User: The target is gp17, a tail completion protein from Enterobacteriaceae, possibly just one domain of it. Where does this nanobody sit on it?
Target: MTEADIYLPLSGLAGGQVYPYVAPLSPDGNVSISPPWLVFSLPQENSADVFCGAAESMTTIQIDVYALTVDDARELRRLAIDALTTLGITEIRKYQDYEPDSRLYRSTFEASITW
Starting nanobody: QVQLQESGGGLVQPGGSLRLSCAASGRSISNFAASWFRQAPGKEREFVATASPNGDIKFYADSVQGRFTVSRDNAKNTVYLQMNSLKPEDTAVYYCAIIEAISTFSSTEYWGQGTQVTVSS

Folding the sequences together gives this model.
Amino acid sequence: MTEADIYLPLSGLAGGQVYPYVAPLSPDGNVSISPPWLVFSLPQENSADVFCGAAESMTTIQIDVYALTVDDARELRRLAIDALTTLGITEIRKYQDYEPDSRLYRSTFEASITW
Amino acid sequence: QVQLQESGGGLVQPGGSLRLSCAASGRSISNFAASWFRQAPGKEREFVATASPNGDIKFYADSVQGRFTVSRDNAKNTVYLQMNSLKPEDTAVYYCAIIEAISTFSSTEYWGQGTQVTVSS
């Protein structure tokens, strides 16, 4: 399970503004693109050793959607969840907040993939 | 509205190199993610490489990492796959695919017809 497996299903969302870990930054450190955009990450991967059999791996994924309205942010998150269903995501947890400095809504979900 | 044509496939010996091209027509593809897939006989189509619209972000399948390089020349409306250190296991039909974001919430896919790459001694 790699970044490519997450990127490809999402790559058509948000007008194609889909990035691993961090959105593009200008030299002053501000995000250089206009919302909406989507950031994905793989913050944790665990391998479970089972008895003398095959090892099982679990990857946690996190998707953050940034948009000017909460409705757009939520809809993009829903579409991102739908796009990742073919990977067998489970344990979906959703979060919603607002970033005052950038004046953007952030809709987030985390999920698990066993592979 | 976008037509894709792959070229550059052929027969090559193990350890050899090929460069595949995917020429787009109908519209500029500079705003679209571009990907390469391959399909060997009797197998499912598998991901090979992708490049983001401006080419800043590139991903590769583990099986080709370090040997293949995806690139794009948006002025020529063309996507490339440089394949080095080719192995018999790389034998497949290689397809170019473009993912067009039509709106904030929707996209569509365009696929080429494929080009055959055969690696054998």
């Amino acid at each position: 399970m790699t970044e490519a497996d997450i990127y490809l299903p999402l790559s058509g969302l948000a007008g194609g503004q889909v990035y691993p870990y961090v959105a593009p930054l200008s030299p002053d450190g501000n995000v250089s693109i206009s919302p909406p955009w989507l950031v994905f990450s793989l913050p944790q991967e665990n391998s479970a050793d089972v008895f003398c059999g095959a090892a099982e791996s679990m990857t946690t994924i996190q998707i953050d959607v940034y948009a000017l309205t909460v409705d757009d942010a939520r809809e993009l998150r829903r579409l991102a969840i739908d796009a990742l269903t073919t990977l067998g995501i489970t344990e979906i947890r959703k979060y919603q907040d607002y970033e005052p400095d950038s004046r953007l809504y952030r809709s987030t979900f985390e999920a698990s993939i066993t592979w | 509205q976008v037509q894709l044509q792959e070229s550059g496939g052929g027969l090559v010996q193990p350890g050899g190199s090929l460069r595949l091209s995917c020429a787009a027509s109908g519209r500029s593809i500079s705003n679209f993610a571009a990907s390469w897939f391959r399909q060997a006989p009797g197998k499912e189509r598998e991901f090979v490489a992708t490049a983001s619209p401006n080419g800043d972000i590139k991903f590769y399948a583990d099986s080709v990492q370090g040997r293949f390089t995806v690139s794009r020349d948006n002025a020529k409306n063309t996507v490339y796959l440089q394949m080095n250190s080719l192995k018999p296991e790389d034998t497949a039909v290689y397809y170019c695919a473009i993912i067009e974001a039509i709106s904030t919430f929707s996209s569509t896919e365009y696929w080429g017809q494929g080009t055959q790459v055969t690696v054998s001694s």

Model: It covers helical faces around the target's Tyr7 and Leu76, the loop from Gly12 to Gly16, and strand residues Tyr19 and Pro20. Numbering runs sequentially along each chain, with no antibody scheme. All structures and binding effects here are computed, not measured.

User: Will Ile57→Val in CDR2 let the binder engage the target more strongly?

Model: No, about as strongly, by prediction. Both side chains rest against the target's Tyr19 and Pro20, so the extra carbon seems dispensable. The parent sequence stays unchanged.

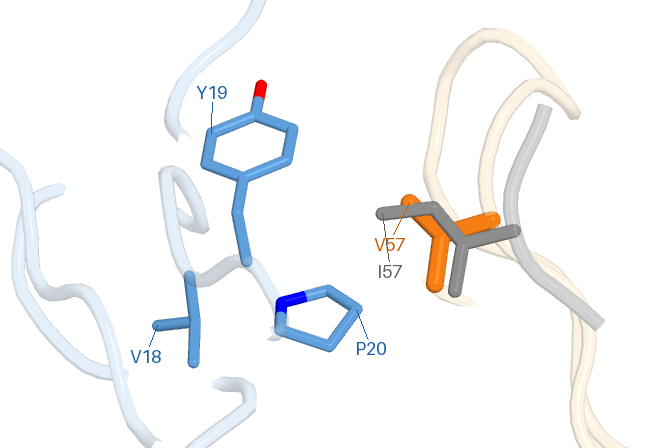
Ile57→Val beside target Val18, Tyr19 and Pro20, with the old side chain gray, the new one orange and target residues blue. Throughout, dashed lines are the polar contacts of just the one model drawn; the discussion ignores those that don't recur across predictions.

User: Do Ser103→Asn and Ser107→Gly in CDR3 make a stronger binder or a weaker one?

Model: A far weaker one is predicted. In the parent sequence, Ser103 grazes the target's Gly12 and Gly15, and Ser107 lies against Gly12. The variant has no reliable placement. Glycine might loosen the loop, or asparagine crowd it.

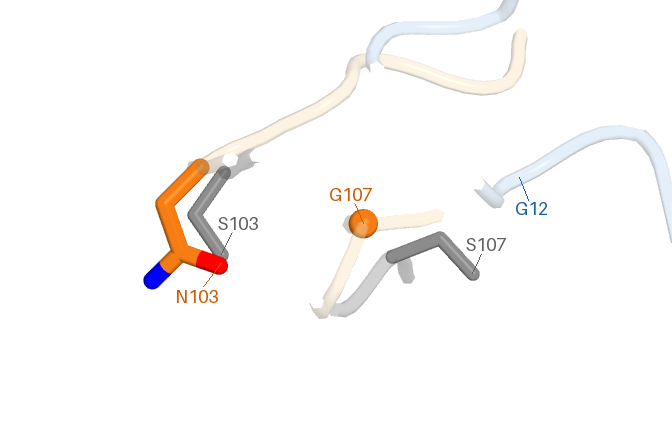
Ser103→Asn and Ser107→Gly near target Gly12.

User: Would Ser35→Lys in CDR1 leave binding unaffected?

Model: No, predicted binding drops sharply. Ser35 only brushes the target's Leu8, and with lysine the complex becomes uncertain. A long, charged side chain probably lacks room here.

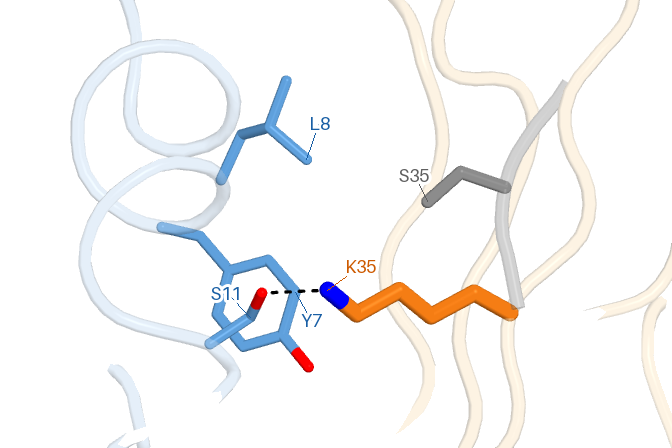
Ser35→Lys near target Tyr7, Leu8 and Ser11.

User: Does Phe32→Ser in CDR1 strengthen engagement?

Model: Yes, the predicted gain is large, and this becomes the parent sequence. Neither residue holds a steady target contact, but neighboring Ala33 now meets the target's Tyr7. Removing the bulky ring may let CDR1 settle closer, an indirect effect.

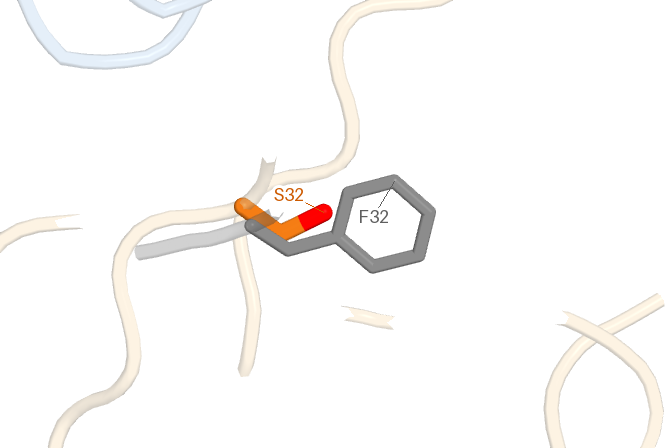
Phe32→Ser, with no target residue close enough to be drawn.

User: Is the variant with Pro53→Asn in CDR2 and Phe105→Ile in CDR3 stronger or weaker?

Model: Much weaker, as modelled. Pro53 skims the target's Tyr7 and Gly16, whereas asparagine makes no lasting contact. Phe105 spans the target's Asp72, Glu75, Leu76 and Leu79, but isoleucine reaches only the leucines. The binder's Thr104 also moves from Leu76 to Pro36. Reduced helix coverage may matter, though both replacements could contribute.

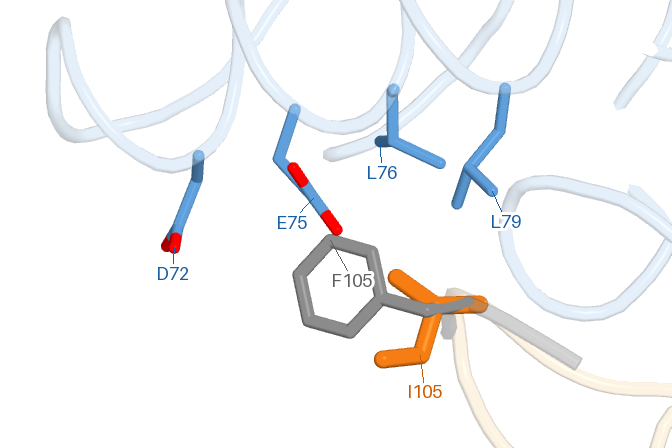
Phe105→Ile beside target Asp72, Glu75, Leu76 and Leu79.

User: Is binding indifferent to Ala33→Pro in CDR1?

Model: No, it is expected to drop. Alanine touches the target's Tyr7, while proline touches Ser11 instead. Its constrained backbone may undo the fit against the tyrosine ring.

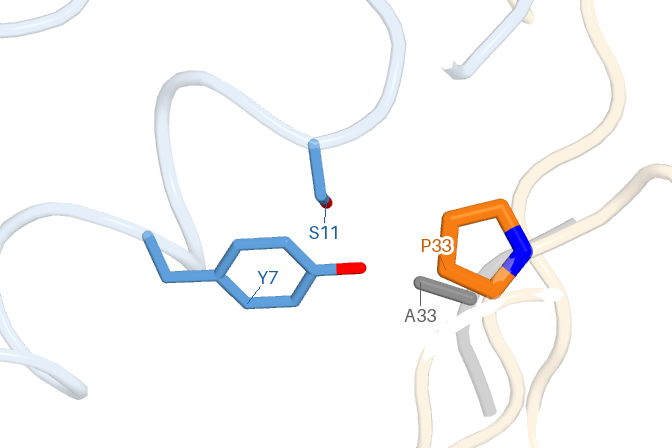
Ala33→Pro near target Tyr7 and Ser11.

User: Will Pro53→Tyr with Phe59→Asn, both in CDR2, give a tighter hold?

Model: No, a far looser one is predicted, with no dependable arrangement of the complex. Phe59 ordinarily lies across the target's Glu3, Ala4 and Tyr7. Small, polar asparagine probably covers that helix poorly, and tyrosine may be too bulky at 53.

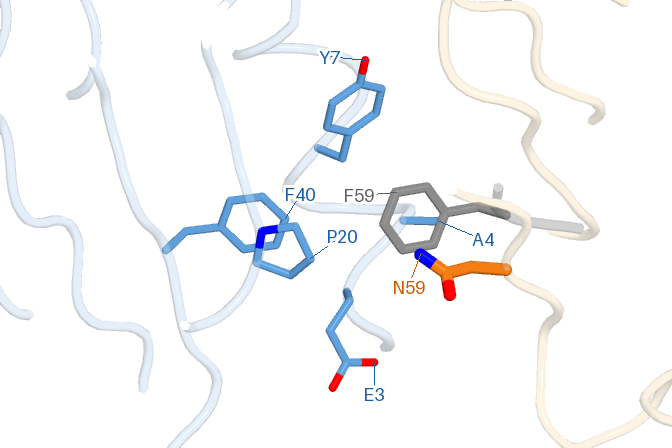
Phe59→Asn near target Glu3, Ala4, Tyr7, Pro20 and Phe40.

User: Which describes Pro53→Asp with Phe105→Lys, stronger or weaker?

Model: Weaker, by a wide computed margin. Asp53 loses proline's light contacts. Lys105 forms a salt bridge with the target's Asp72 and keeps Glu75 and Leu79, but loses Leu76, and the binder's Thr104 again trades Leu76 for Pro36. The charge pair apparently cannot offset the combined losses.

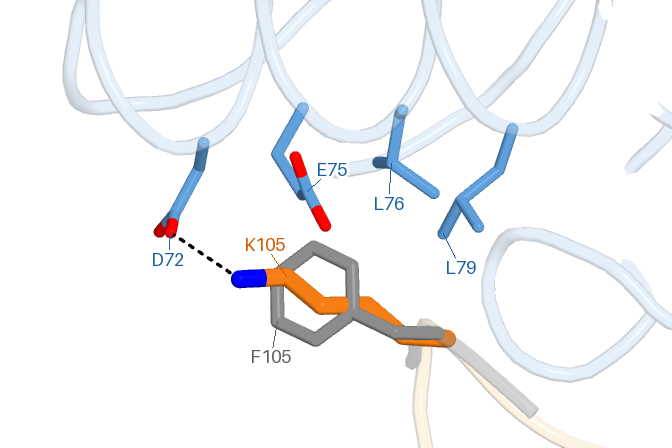
Phe105→Lys beside target Asp72, Glu75, Leu76 and Leu79.

User: Would Phe59→Met with Phe105→Lys leave binding as it is?

Model: No, modelled binding falls steeply. Methionine retains the target's Glu3, Ala4 and Tyr7. Lysine reaches only Glu75 and Leu79, without a salt bridge, and both it and the binder's Thr104 miss Leu76. The visible losses center on 105, although methionine may also fit less well than a flat ring.

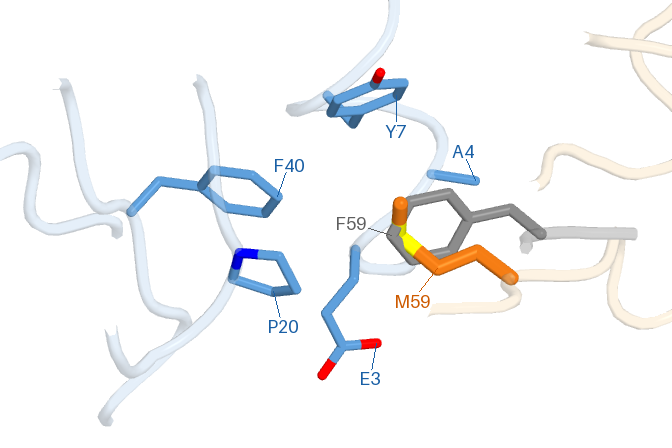
Phe59→Met near target Glu3, Ala4, Tyr7, Pro20 and Phe40.

User: Do Phe59→Trp and Phe105→Leu improve engagement?

Model: No, it is predicted to be far weaker. The parent sequence's rings each cover a target helix, while this variant cannot be placed with confidence. Both replacements are hydrophobic, which suggests that shape matters too.

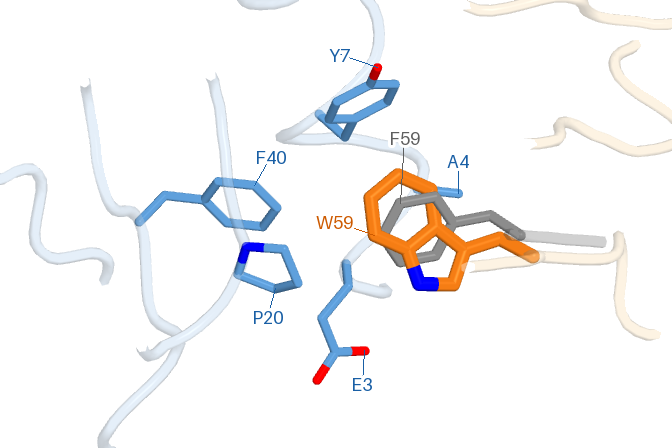
Phe59→Trp near target Glu3, Ala4, Tyr7, Pro20 and Phe40.

User: Is Ile57→Val with Thr104→Val in CDR3 a stronger or weaker variant?

Model: A stronger one by prediction, and both replacements enter the parent sequence. Val57 keeps the target's Tyr19 and Pro20. Val104 preserves threonine's backbone hydrogen bond to Ala14 and leaves Leu76 to nestle against Ala14 and Pro36. The binder's Phe59 also gains Phe40. A methyl in place of a hydroxyl plausibly suits the nonpolar spot at 104, and Val57 alone made little difference earlier, though Val104 is never tested alone.

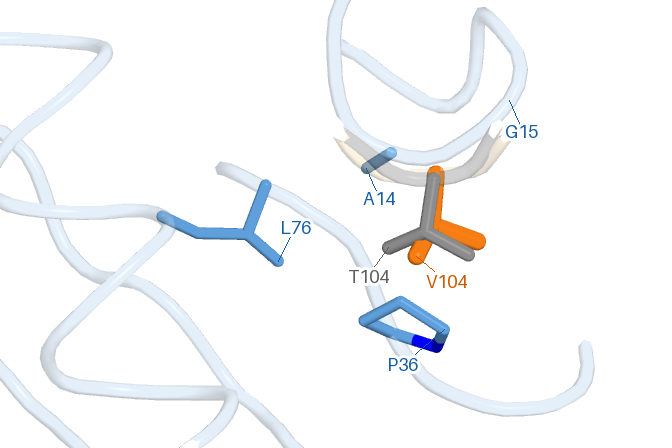
Thr104→Val near target Ala14, Gly15, Pro36 and Leu76.

User: Is the pair Thr50→Trp in CDR2 and Val104→His neutral for binding?

Model: No, predicted binding drops. Thr50 touches the target's Tyr7 and Leu8, whereas tryptophan hydrogen-bonds to Tyr7 and reaches Tyr19 and Pro20, losing Leu8. His104 keeps Pro36 but moves its backbone bond from Ala14 to Gly15. The binder shifts, gaining contacts at the target's Leu8, Ser11 and Gly12 but separating its Val57 from Tyr19, Phe59 from Phe40 and Phe105 from Leu79. The added bulk seems to displace a better fit.

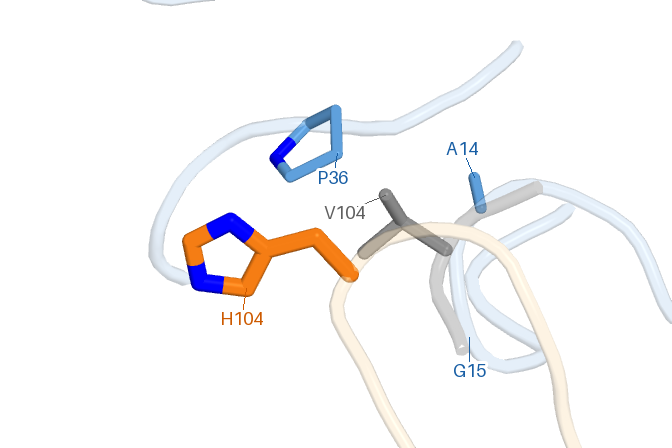
Val104→His near target Ala14, Gly15 and Pro36.

User: Will Asn31→Ser and Ala33→Trp in CDR1 make it bind more strongly?

Model: No, about as strongly in the prediction, so neither is kept. Ser31 loses a faint contact with the target's Gly15. Trp33 keeps Tyr7, adds Tyr19 and hydrogen-bonds to Gly16's backbone. The binder moves, and CDR3 gains Ser11 and backbone bonds to Gly12 and Ala14. However, its Phe47 leaves Ala4, Thr50 leaves Leu8 and Val57 leaves Tyr19. Gains and losses appear to cancel.

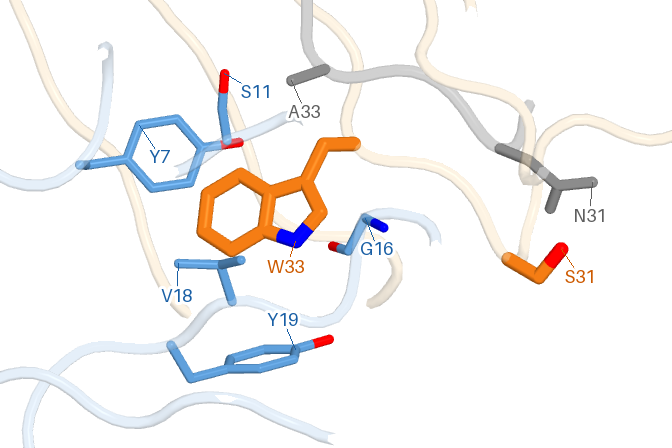
Ala33→Trp and Asn31→Ser near target Tyr7, Ser11, Gly16, Val18 and Tyr19.

User: Do Ser35→Leu and Ser107→Thr yield a stronger binder or a weaker one?

Model: A much weaker one is expected, with no trustworthy bound position. The serines sit by the target's Leu8 and Gly12, respectively. Like lysine, leucine may overfill position 35, while threonine's branch could crowd Gly12.

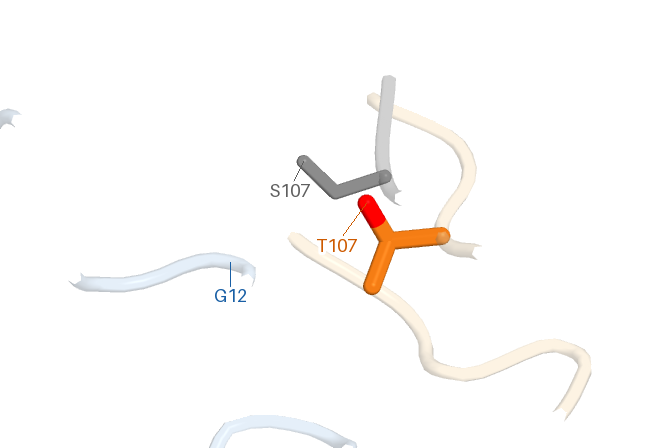
Ser107→Thr beside target Gly12.

User: Would Ala101→Pro with Ser107→Ala in CDR3 leave binding unaffected?

Model: No, computed binding rises, and both join the parent sequence. Position 101 still meets the target's Gly15, and 107 still meets Gly12, so the contacts don't explain it. Proline may stiffen the loop, and alanine's methyl may suit the exposed glycine backbone.

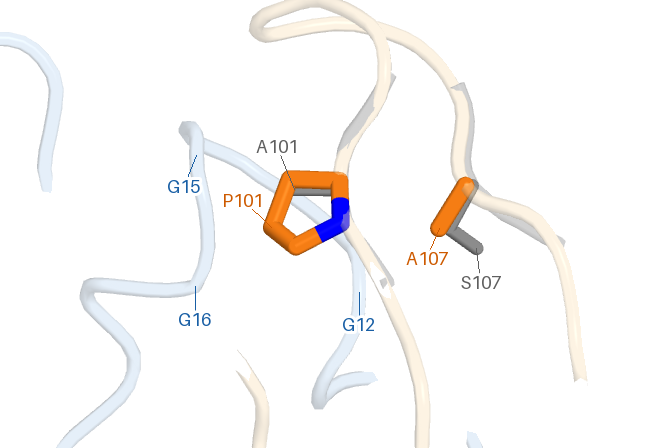
Ala101→Pro and Ser107→Ala near target Gly12, Gly15 and Gly16.

User: Does Phe105→Val let the binder engage more strongly?

Model: No, far less strongly, as predicted. Valine retains only the target's Leu79, giving up Asp72, Glu75 and Leu76. This lone replacement suggests that the ring's reach matters, consistent with every other variant at 105.

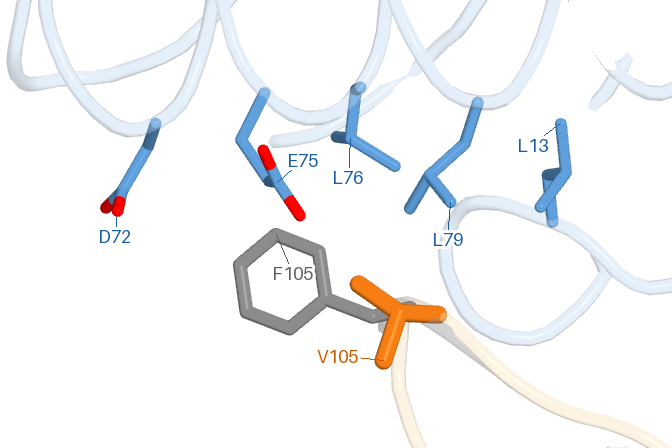
Phe105→Val near target Leu13, Asp72, Glu75, Leu76 and Leu79.

User: Which design comes out best overall?

Model: The one carrying Phe32→Ser, Ile57→Val, Ala101→Pro, Thr104→Val and Ser107→Ala. It has a confidently modelled interface and is predicted to bind far better than the start.
Final nanobody: QVQLQESGGGLVQPGGSLRLSCAASGRSISNSAASWFRQAPGKEREFVATASPNGDVKFYADSVQGRFTVSRDNAKNTVYLQMNSLKPEDTAVYYCAIIEPISVFSATEYWGQGTQVTVSS

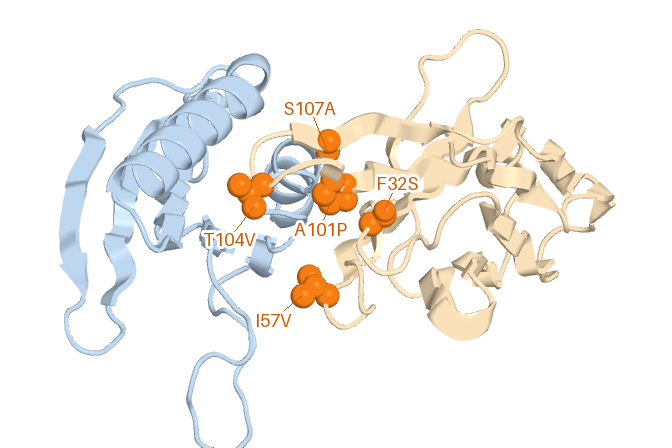
The final complex, with the target pale blue, the binder pale orange and side chains that differ from the start as orange spheres.

User: What does this target want from a binder?

Model: The predictions favor phenylalanine at binder position 105, spanning the target's Asp72 to Leu79 helix face. They also favor keeping Phe59 over Glu3, Ala4, Tyr7, Pro20 and Phe40, though it is only ever replaced alongside another residue. The binder's Ala33, framework Phe47 and Thr50 complete the cover of the first helix, and valine suffices at 57 beside Pro20.

Against the target's glycine-rich loop, they favor compact, nonpolar Pro101, Val104 and Ala107, with the backbone bond from 104 to Ala14 intact. Serine is preferred to phenylalanine at 32.

They disfavor long side chains at 35, proline at 33, and aliphatic or charged residues at 105. More tentatively, they argue against replacing Pro53 or adding bulk at 50 and 104, where new contacts come at the expense of existing ones.